Biochemist: The target is a DUF1311 domain-containing protein from Vibrionales.

Target sequence: MFYKRLLVLALPLTFVFPIHAETFGERMERIEQENALAKTMSEEQVELIQKVVQSNHCAKVALTHHQRILGQYKVETSSSELFIKWRQLGKQLDDQYETDYPGYPKHVFQEYPAASSKVDGYLFALIDNGLNEQSWIAKEFKHCKKNKLISQT

Starting binder: MTEAEKALYALADELFEKVRTNDDNAEVYAFIMEKYKEAKEKYGADPEARKVLFKVLISALEEYYAKANQ

Predicted starting complex, target first:
């Protein structure tokens, strides 16, 4: 990923990049600004974002299903195959987003590490509150298999 | 911001620092979960604080996984 060079003729030899690690407050401000910008996006741009978000979300759900449910219930191959398929789809669509909408911010859960953290954080919160995370994983995996946004005909 | 929200913002930055500076992944993960549980006990009766706390957890886990993928 090559940066667009913001060349200021008075400073031709250097870029000025923020090198400070983002604080939580700065992250929350950035997310708020991105959400406000999302309201001005076209329906096509929003749909592509949702396809990426859902692909990575469902990839994590499939991996979690494989790791936590199949070890108990022995339904191995479809979960691992769907994990690979949805991870590849998510990467392909995210590359398309970068090509079609250069310079636009990504959704907070558009990248796989963020999508992965959301699912794991939610599962941890379910367990910590005595709720049935296994039921949620199974239900969410079924929803993912029926998700038309990430279906390839 | 409320005093609870200020404390939770500070907690998030403490978690970020732990993730960024400590290479023992098991220790870092356990620290995140321990701090989450402590904050839940302290602030968990307040619905608005619970929302912020969940965002803190998600952000700390995002930092953790982003580092692990490098």
């Amino acid at each position: 990923m090559f940066y667009k060079r913001l060349l200021v003729l008075a400073l031709p030899l250097t870029f000025v990049f923020p090198i400070h690690a983002e604080t939580f407050g700065e992250r929350m401000e950035r997310i708020e600004q991105e959400n406000a910008l999302a309201k001005t996006m076209s329906e096509e741009q929003v749909e592509l974002i949702q396809k990426v978000v859902q692909s990575n979300h469902c990839a994590k759900v499939a991996l979690t299903h494989h790791q936590r449910i199949l070890g108990q219930y022995k339904v191995e191959t479809s979960s691992s195959e769907l994990f690979i398929k949805w991870r590849q789809l998510g990467k392909q669509l995210d590359d398309q987003y970068e090509t079609d909408y250069p310079g636009y911010p990504k959704h907070v859960f558009q990248e796989y590490p963020a999508a992965s953290s959301k699912v794991d954080g939610y599962l941890f919160a379910l367990i910590d509150n005595g709720l049935n995370e296994q039921s949620w994983i199974a239900k969410e995996f079924k929803h993912c298999k029926k998700n038309k946004l990430i279906s390839q005909t | 911001m409320t005093e609870a929200e200020k404390a939770l913002y500070a907690l998030a930055d403490e978690l970020f620092e732990k993730v960024r500076t400590n290479d023992d992944n098991a220790e870092v993960y356990a620290f995140i979960m321990e701090k989450y549980k402590e904050a839940k006990e302290k602030y968990g009766a307040d619905p608005e604080a619970r929302k912020v706390l969940f965002k803190v957890l998600i952000s700390a886990l995002e930092e953790y996984y982003a580092k692990a993928n490098q």

All structures and binding outcomes here are computed predictions, not laboratory measurements.

The first trial changes binder arginine 20 to isoleucine. What happens?

Structural biologist: Arg20, in the binder's first helix, rests against target Ala21 and hydrogen-bonds to the Glu22 backbone, close to the target's similarly charged Arg27. The swap ranks far worse, so the starting design remains our baseline, the best so far. The variant has no reliable placement on the target. Isoleucine's side chain cannot donate that hydrogen bond, a loss that may outweigh any relief from charge repulsion.

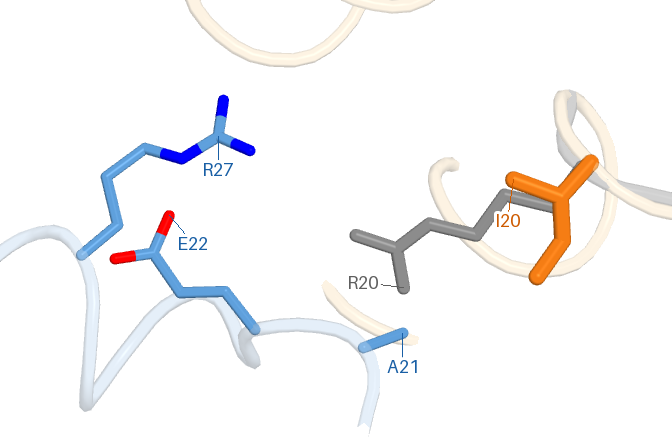
Arginine 20 to isoleucine is overlaid on the earlier pose, with the old side chain gray, the new one orange, and target Ala21, Glu22 and Arg27 blue. Throughout, dashed lines are the polar contacts of just the one model drawn; the text goes by what most predictions agree on, which may be fewer bonds.

Biochemist: What about leucine 61 to alanine, in the binder's third helix?

Structural biologist: Leu61 lies against target Ser117 and Asp120. With alanine, the design is predicted to bind worse. The small side chain finds no consistent partner, and binder Leu57 leaves target Gly121. Target Phe124 gains binder Tyr29 but loses Tyr36 and Lys37. Removing leucine's bulk probably disturbs the surrounding fit.

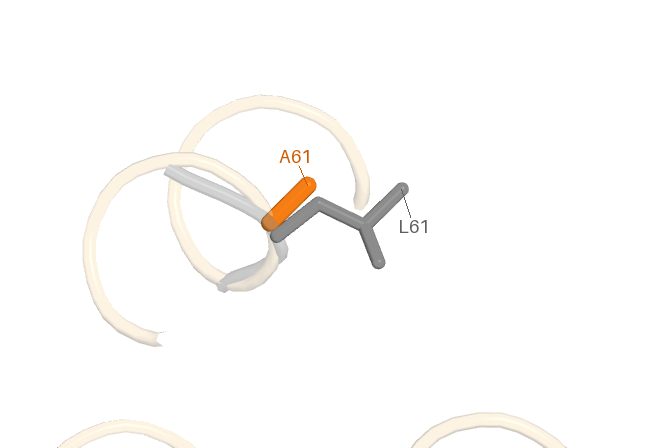
Leucine 61 to alanine is shown with the old binder overlaid on the new pose and no target residue near enough to draw.

Biochemist: And methionine 33 to lysine, in the binder's second helix?

Structural biologist: Met33 touches target Phe124. This swap ranks better and joins the baseline. Lys33 itself holds no steady contact, and binder Lys37 loses Phe124. However, binder Leu57 now reaches that ring, and binder Tyr65 adds target Pro113 and Ser116. The benefit may be indirect, through better seating of the third helix.

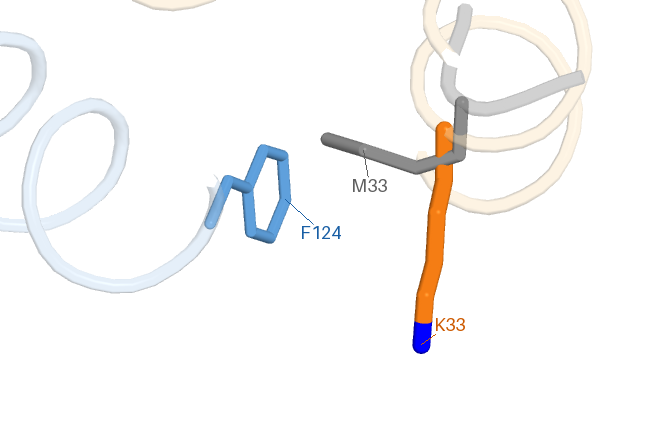
Methionine 33 to lysine is shown beside target Phe124.

Biochemist: How does binder serine 59 to proline fare?

Structural biologist: Ser59, in the third helix, contacts target Phe24 and has a backbone hydrogen bond with target Arg27. Proline ranks far worse, and no trustworthy bound arrangement emerges. It lacks the backbone hydrogen that helices rely on, so it likely distorts this stretch of the interface.

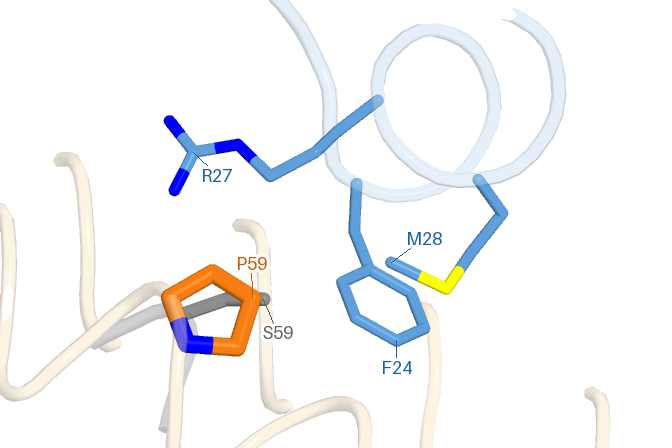
Serine 59 to proline is overlaid on the earlier pose, with target Phe24, Arg27 and Met28.

Biochemist: Suppose the swap is binder arginine 20 to tyrosine?

Structural biologist: Arginine still touches target Ala21 and bonds to the Glu22 backbone. The variant is predicted to bind far worse, and its position on the target is uncertain. Tyrosine can donate a hydrogen bond, but its rigid ring may not deliver the donor where flexible arginine does.

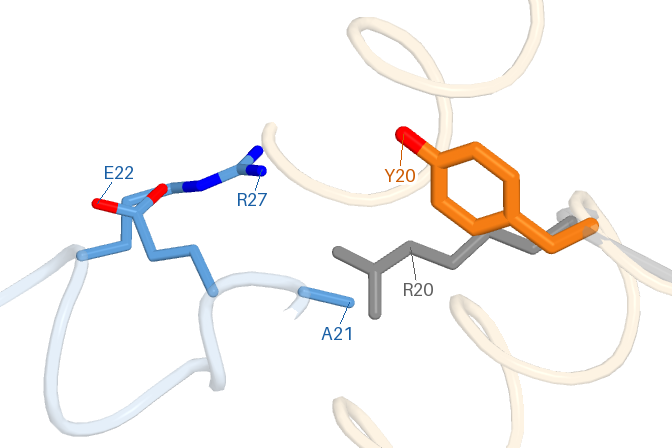
Arginine 20 to tyrosine is overlaid on the earlier pose, with target Ala21, Glu22 and Arg27.

Biochemist: And binder arginine 20 to proline?

Structural biologist: The same contacts with the target's Ala21 and Glu22 loop are at stake. This trial ranks far worse, with no dependable pose. Proline removes the hydrogen-bond donor and may also bend the first helix.

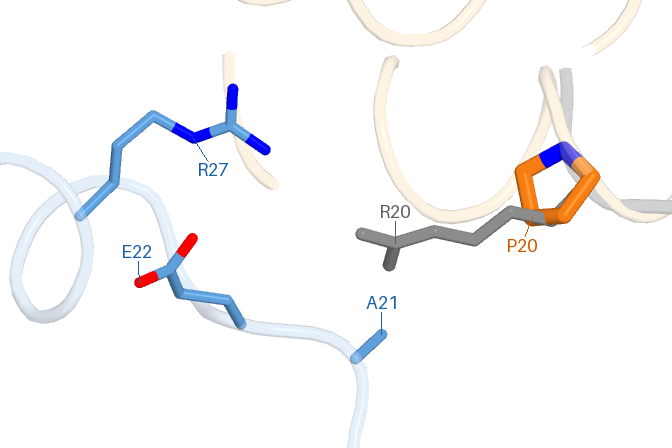
Arginine 20 to proline appears with target Ala21, Glu22 and Arg27.

Biochemist: What does tyrosine 36 to phenylalanine do in the binder's second helix?

Structural biologist: In the baseline, Tyr36 sits against target Asp128. Without its hydroxyl, the design ranks far worse. Phe36 keeps no regular contact, binder Lys40 stops packing against Asp128, and binder Ile58 loses its packing with target Phe109 and Ser117. A polar tip plausibly suits the acidic neighbour better than a bare ring does.

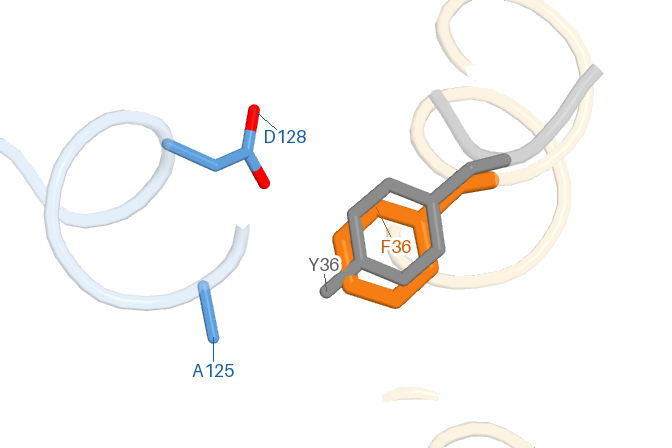
Tyrosine 36 to phenylalanine appears with target Ala125 and Asp128.

Biochemist: How about phenylalanine 16 to asparagine, in the binder's first helix?

Structural biologist: Phe16 nestles against target Thr23, Phe24 and Arg27. The asparagine variant is predicted to bind far worse and cannot be placed with confidence. A small polar amide probably cannot replace the broad surface that the ring offers these residues.

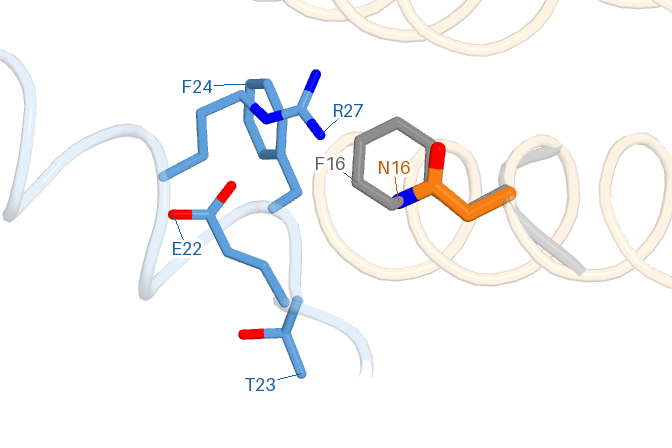
Phenylalanine 16 to asparagine is overlaid on the earlier pose, with target Glu22, Thr23, Phe24 and Arg27.

Biochemist: What comes of leucine 57 to tryptophan, in the binder's third helix?

Structural biologist: Leu57 touches target Gly121 and Phe124. Tryptophan ranks far worse. It keeps Phe124 and hydrogen-bonds to the Gly121 backbone, but packing is lost between binder Lys40 and target Asp128, and between binder Ile58 and target Phe109 and Ser117. The bulky ring may keep neighbouring residues from settling against the target.

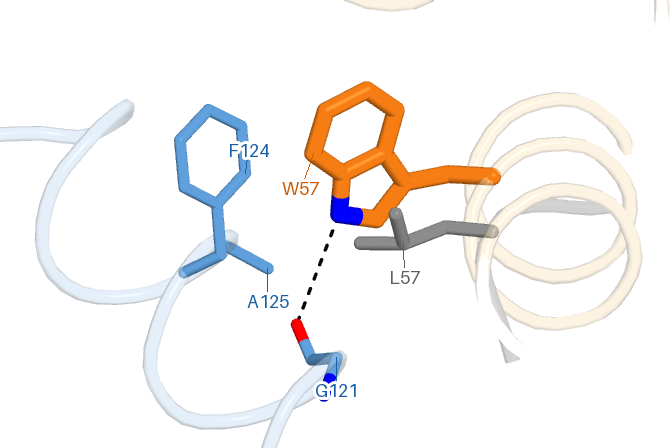
Leucine 57 to tryptophan appears with target Gly121, Phe124 and Ala125.

Biochemist: And binder leucine 57 to tyrosine?

Structural biologist: Against the same baseline, with leucine on target Gly121 and Phe124, this ranks worse. The binder shifts, and Tyr57 meets target Ala125 and Asp128, hydrogen-bonding to the latter. Binder Tyr29 and Lys33 also reach Asp128, while Lys40 loses its salt bridge there. Binder Leu61 replaces Phe54 on target Gly121. Accommodating a ring here seems to cost more than the new contacts return.

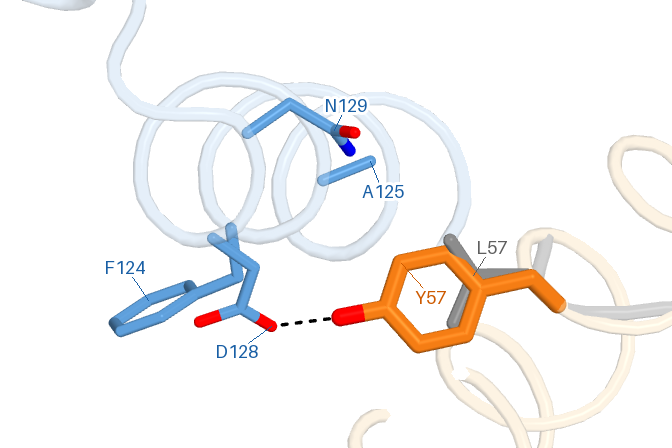
Leucine 57 to tyrosine is shown with the old binder overlaid on the new pose, beside target Phe124, Ala125, Asp128 and Asn129.

Biochemist: What about tyrosine 65 to isoleucine, further along that binder helix?

Structural biologist: Tyr65 hydrogen-bonds to target Lys60 and Asp120 and lies across Pro113, Ser116, Ser117 and Asp120. With isoleucine, the design is predicted to bind far worse, and no convincing complex emerges. The shorter, nonpolar side chain can make neither hydrogen bond, which likely removes an anchor.

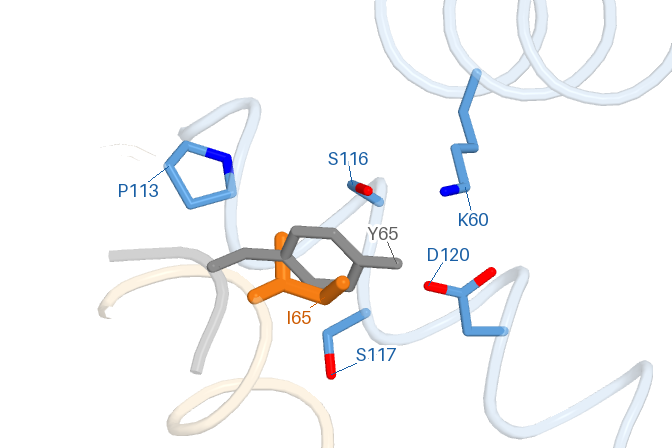
Tyrosine 65 to isoleucine appears with target Lys60, Pro113, Ser116, Ser117 and Asp120.

Biochemist: How does binder isoleucine 58 to leucine fare?

Structural biologist: Ile58, in the third helix, contacts target Phe109, Ser117 and Lys118, with a backbone hydrogen bond to Ser117. Leucine ranks far better, so the baseline now carries both Lys33 and Leu58. Leu58 retains Phe109 and the backbone bond while giving up the other packing, and binder Tyr29 gains a hydrogen bond to target Asp120. Moving the side chain's branch away from the backbone generally favors a helix and may ease the fit, though the contacts alone hardly explain so large a gain.

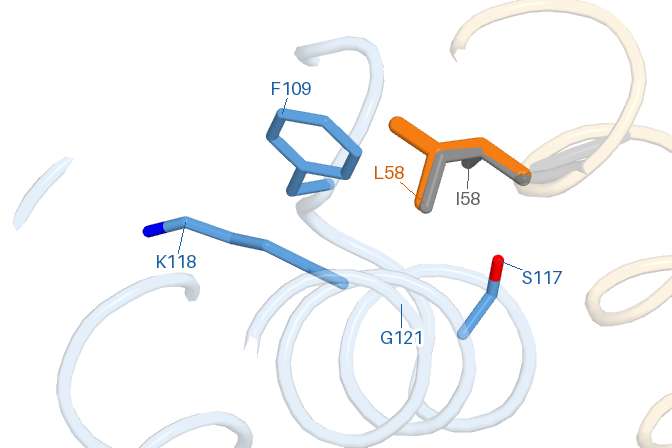
Isoleucine 58 to leucine appears with target Phe109, Ser117, Lys118 and Gly121.

Biochemist: What does binder arginine 20 to tyrosine do on this baseline?

Structural biologist: Arg20 has kept its contacts with target Ala21 and the Glu22 backbone. Tyrosine again ranks far worse, leaving the pose unresolved. The improvement elsewhere apparently does not make arginine's reach into this loop dispensable.

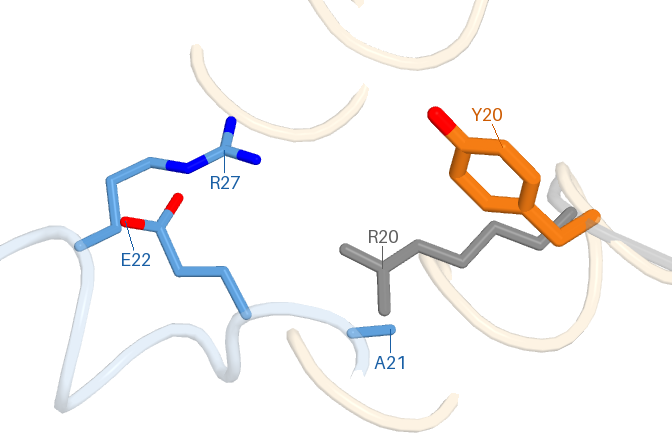
Arginine 20 to tyrosine is overlaid on the earlier pose, beside target Ala21, Glu22 and Arg27.

Biochemist: And binder leucine 58 to lysine?

Structural biologist: Leu58 has the contact with target Phe109 and the backbone bond to Ser117. The lysine variant is predicted to bind far worse. Lys58 finds no lasting partner, and the binder moves, bringing its Tyr65 onto target Phe109 and Lys118. Binder Lys33 leaves target Phe124 and takes over the Asp128 salt bridge from binder Lys40, while binder Tyr29 loses target Asp120. A charge is probably poorly tolerated where leucine supplies hydrophobic packing.

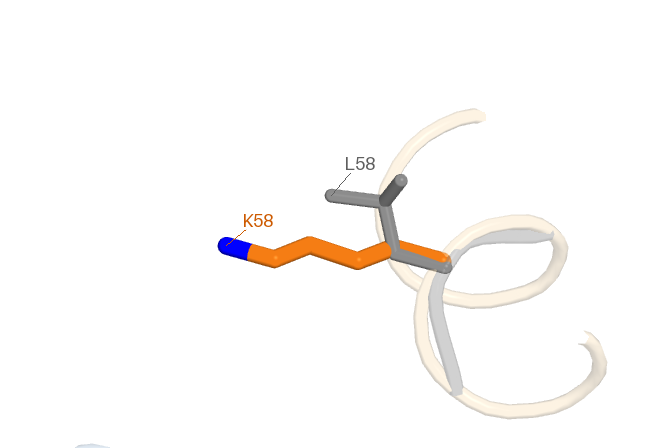
Leucine 58 to lysine is shown with the old binder overlaid on the new pose and no target residue near enough to draw.

Biochemist: What happens with binder leucine 61 to threonine?

Structural biologist: Leu61 rests on target Ser117 and Asp120. Threonine ranks far worse, and touches target Gly121 and Phe124 instead. Binder Tyr36 gains a hydrogen bond to target Asn129, and binder Leu57 reaches target Ala125. However, binder Tyr29, Lys40 and Phe54 lose their respective links to target Asp120, Asp128 and Gly121. Threonine, shorter and less suited to helices, may fail to hold the surfaces in register.

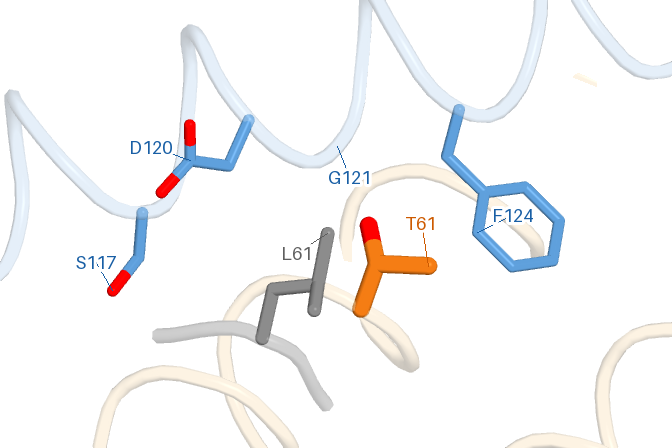
Leucine 61 to threonine appears with target Ser117, Asp120, Gly121 and Phe124.

Biochemist: And binder leucine 61 to alanine, on the current baseline?

Structural biologist: This removes the same packing against target Ser117 and Asp120, and now it ranks far worse. Ala61 makes no consistent contact and the pose changes, with binder Tyr29, Lys33 and Phe54 losing their respective links to target Asp120, Phe124 and Gly121. Both smaller replacements suggest that leucine's bulk helps position the helix.

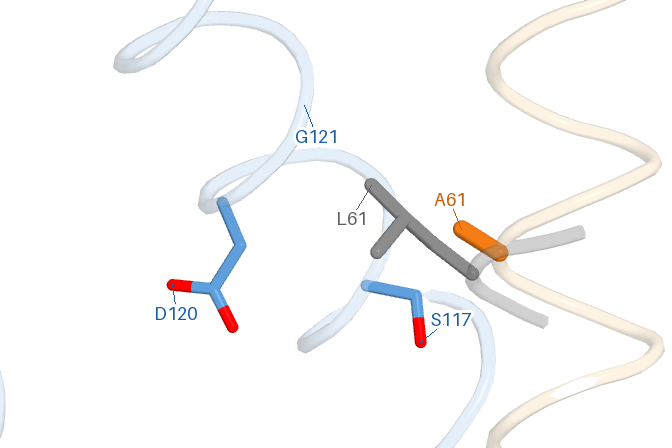
Leucine 61 to alanine appears with target Ser117, Asp120 and Gly121.

Biochemist: How about binder tyrosine 65 to asparagine?

Structural biologist: Tyr65 bonds to target Lys60 and Asp120 while covering the patch around Pro113, Ser116 and Ser117. The variant is predicted to bind worse. Asn65 keeps Pro113, Ser116 and the Asp120 hydrogen bond but loses Lys60 and Ser117, and binder Tyr29 loses its own bond to Asp120. Retaining a polar link may explain why the setback is milder than isoleucine's on the earlier baseline.

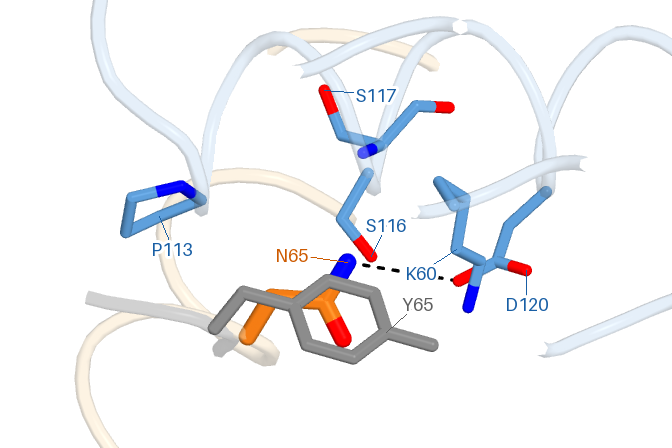
Tyrosine 65 to asparagine appears with target Lys60, Pro113, Ser116, Ser117 and Asp120.

Biochemist: And binder tyrosine 65 to phenylalanine?

Structural biologist: That keeps the ring but removes the hydroxyl available to target Lys60 and Asp120. It ranks far worse. Both hydrogen bonds vanish, and the binder shifts so that Phe65 lies on target Ser117, Asp120, Gly121 and Phe124. Binder Tyr9, Leu57 and Leu61 pick up target Met28, Ala125 and Gly121 respectively, but binder Tyr29, Lys40 and Phe54 each lose a link. The hydroxyl seems to fix where the ring sits.

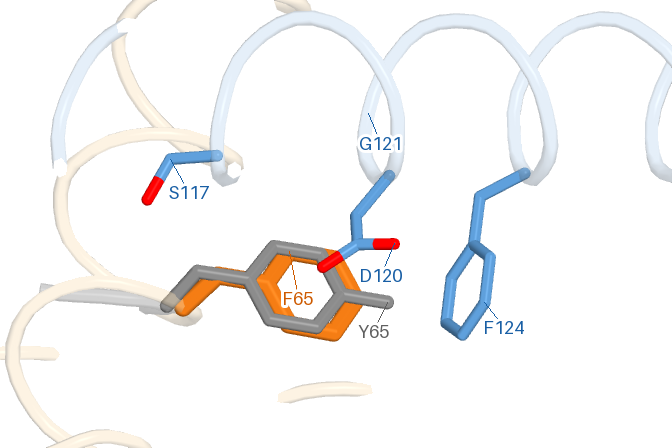
Tyrosine 65 to phenylalanine is shown with the old binder overlaid on the new pose, beside target Ser117, Asp120, Gly121 and Phe124.

Biochemist: Which design is best overall?

Structural biologist: The one combining methionine 33 to lysine with isoleucine 58 to leucine. It is predicted to bind far better than the start, with a confidently modelled interface.

Final binder: MTEAEKALYALADELFEKVRTNDDNAEVYAFIKEKYKEAKEKYGADPEARKVLFKVLLSALEEYYAKANQ

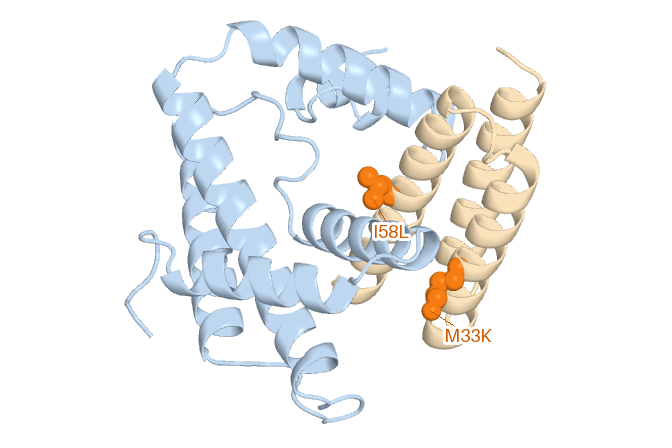
The whole final complex shows the target in pale blue and the binder in pale orange, with binder Lys33 and Leu58 as orange spheres.

Biochemist: So what does this target want from a binder?

Structural biologist: The predictions favor holding two patches. Around target Phe24 and Arg27, they favor an aromatic Phe16 on the binder, a long, flexible Arg20 reaching the target's Glu22 backbone, and an unbroken helix at binder Ser59. Binder Glu62 and Glu63 form salt bridges with target Arg27, though no swap tests them.

Along the target surface from Phe109 to Asp128, they favor medium-sized hydrophobic side chains, specifically leucines, at binder positions 57, 58 and 61. Binder Tyr36 and Tyr65 do best with their hydroxyls, the first beside target Asp128 and the second bonding to target Lys60 and Asp120. Lysine is preferred to methionine at binder position 33, where it touches target Phe124 in the final design.

They disfavor proline at binder positions 20 and 59, large rings at 57, a positive charge at 58, and smaller side chains at 16, 61 and 65. New contacts alone are no sign of progress, since several variants gain them while displacing established ones and rank worse.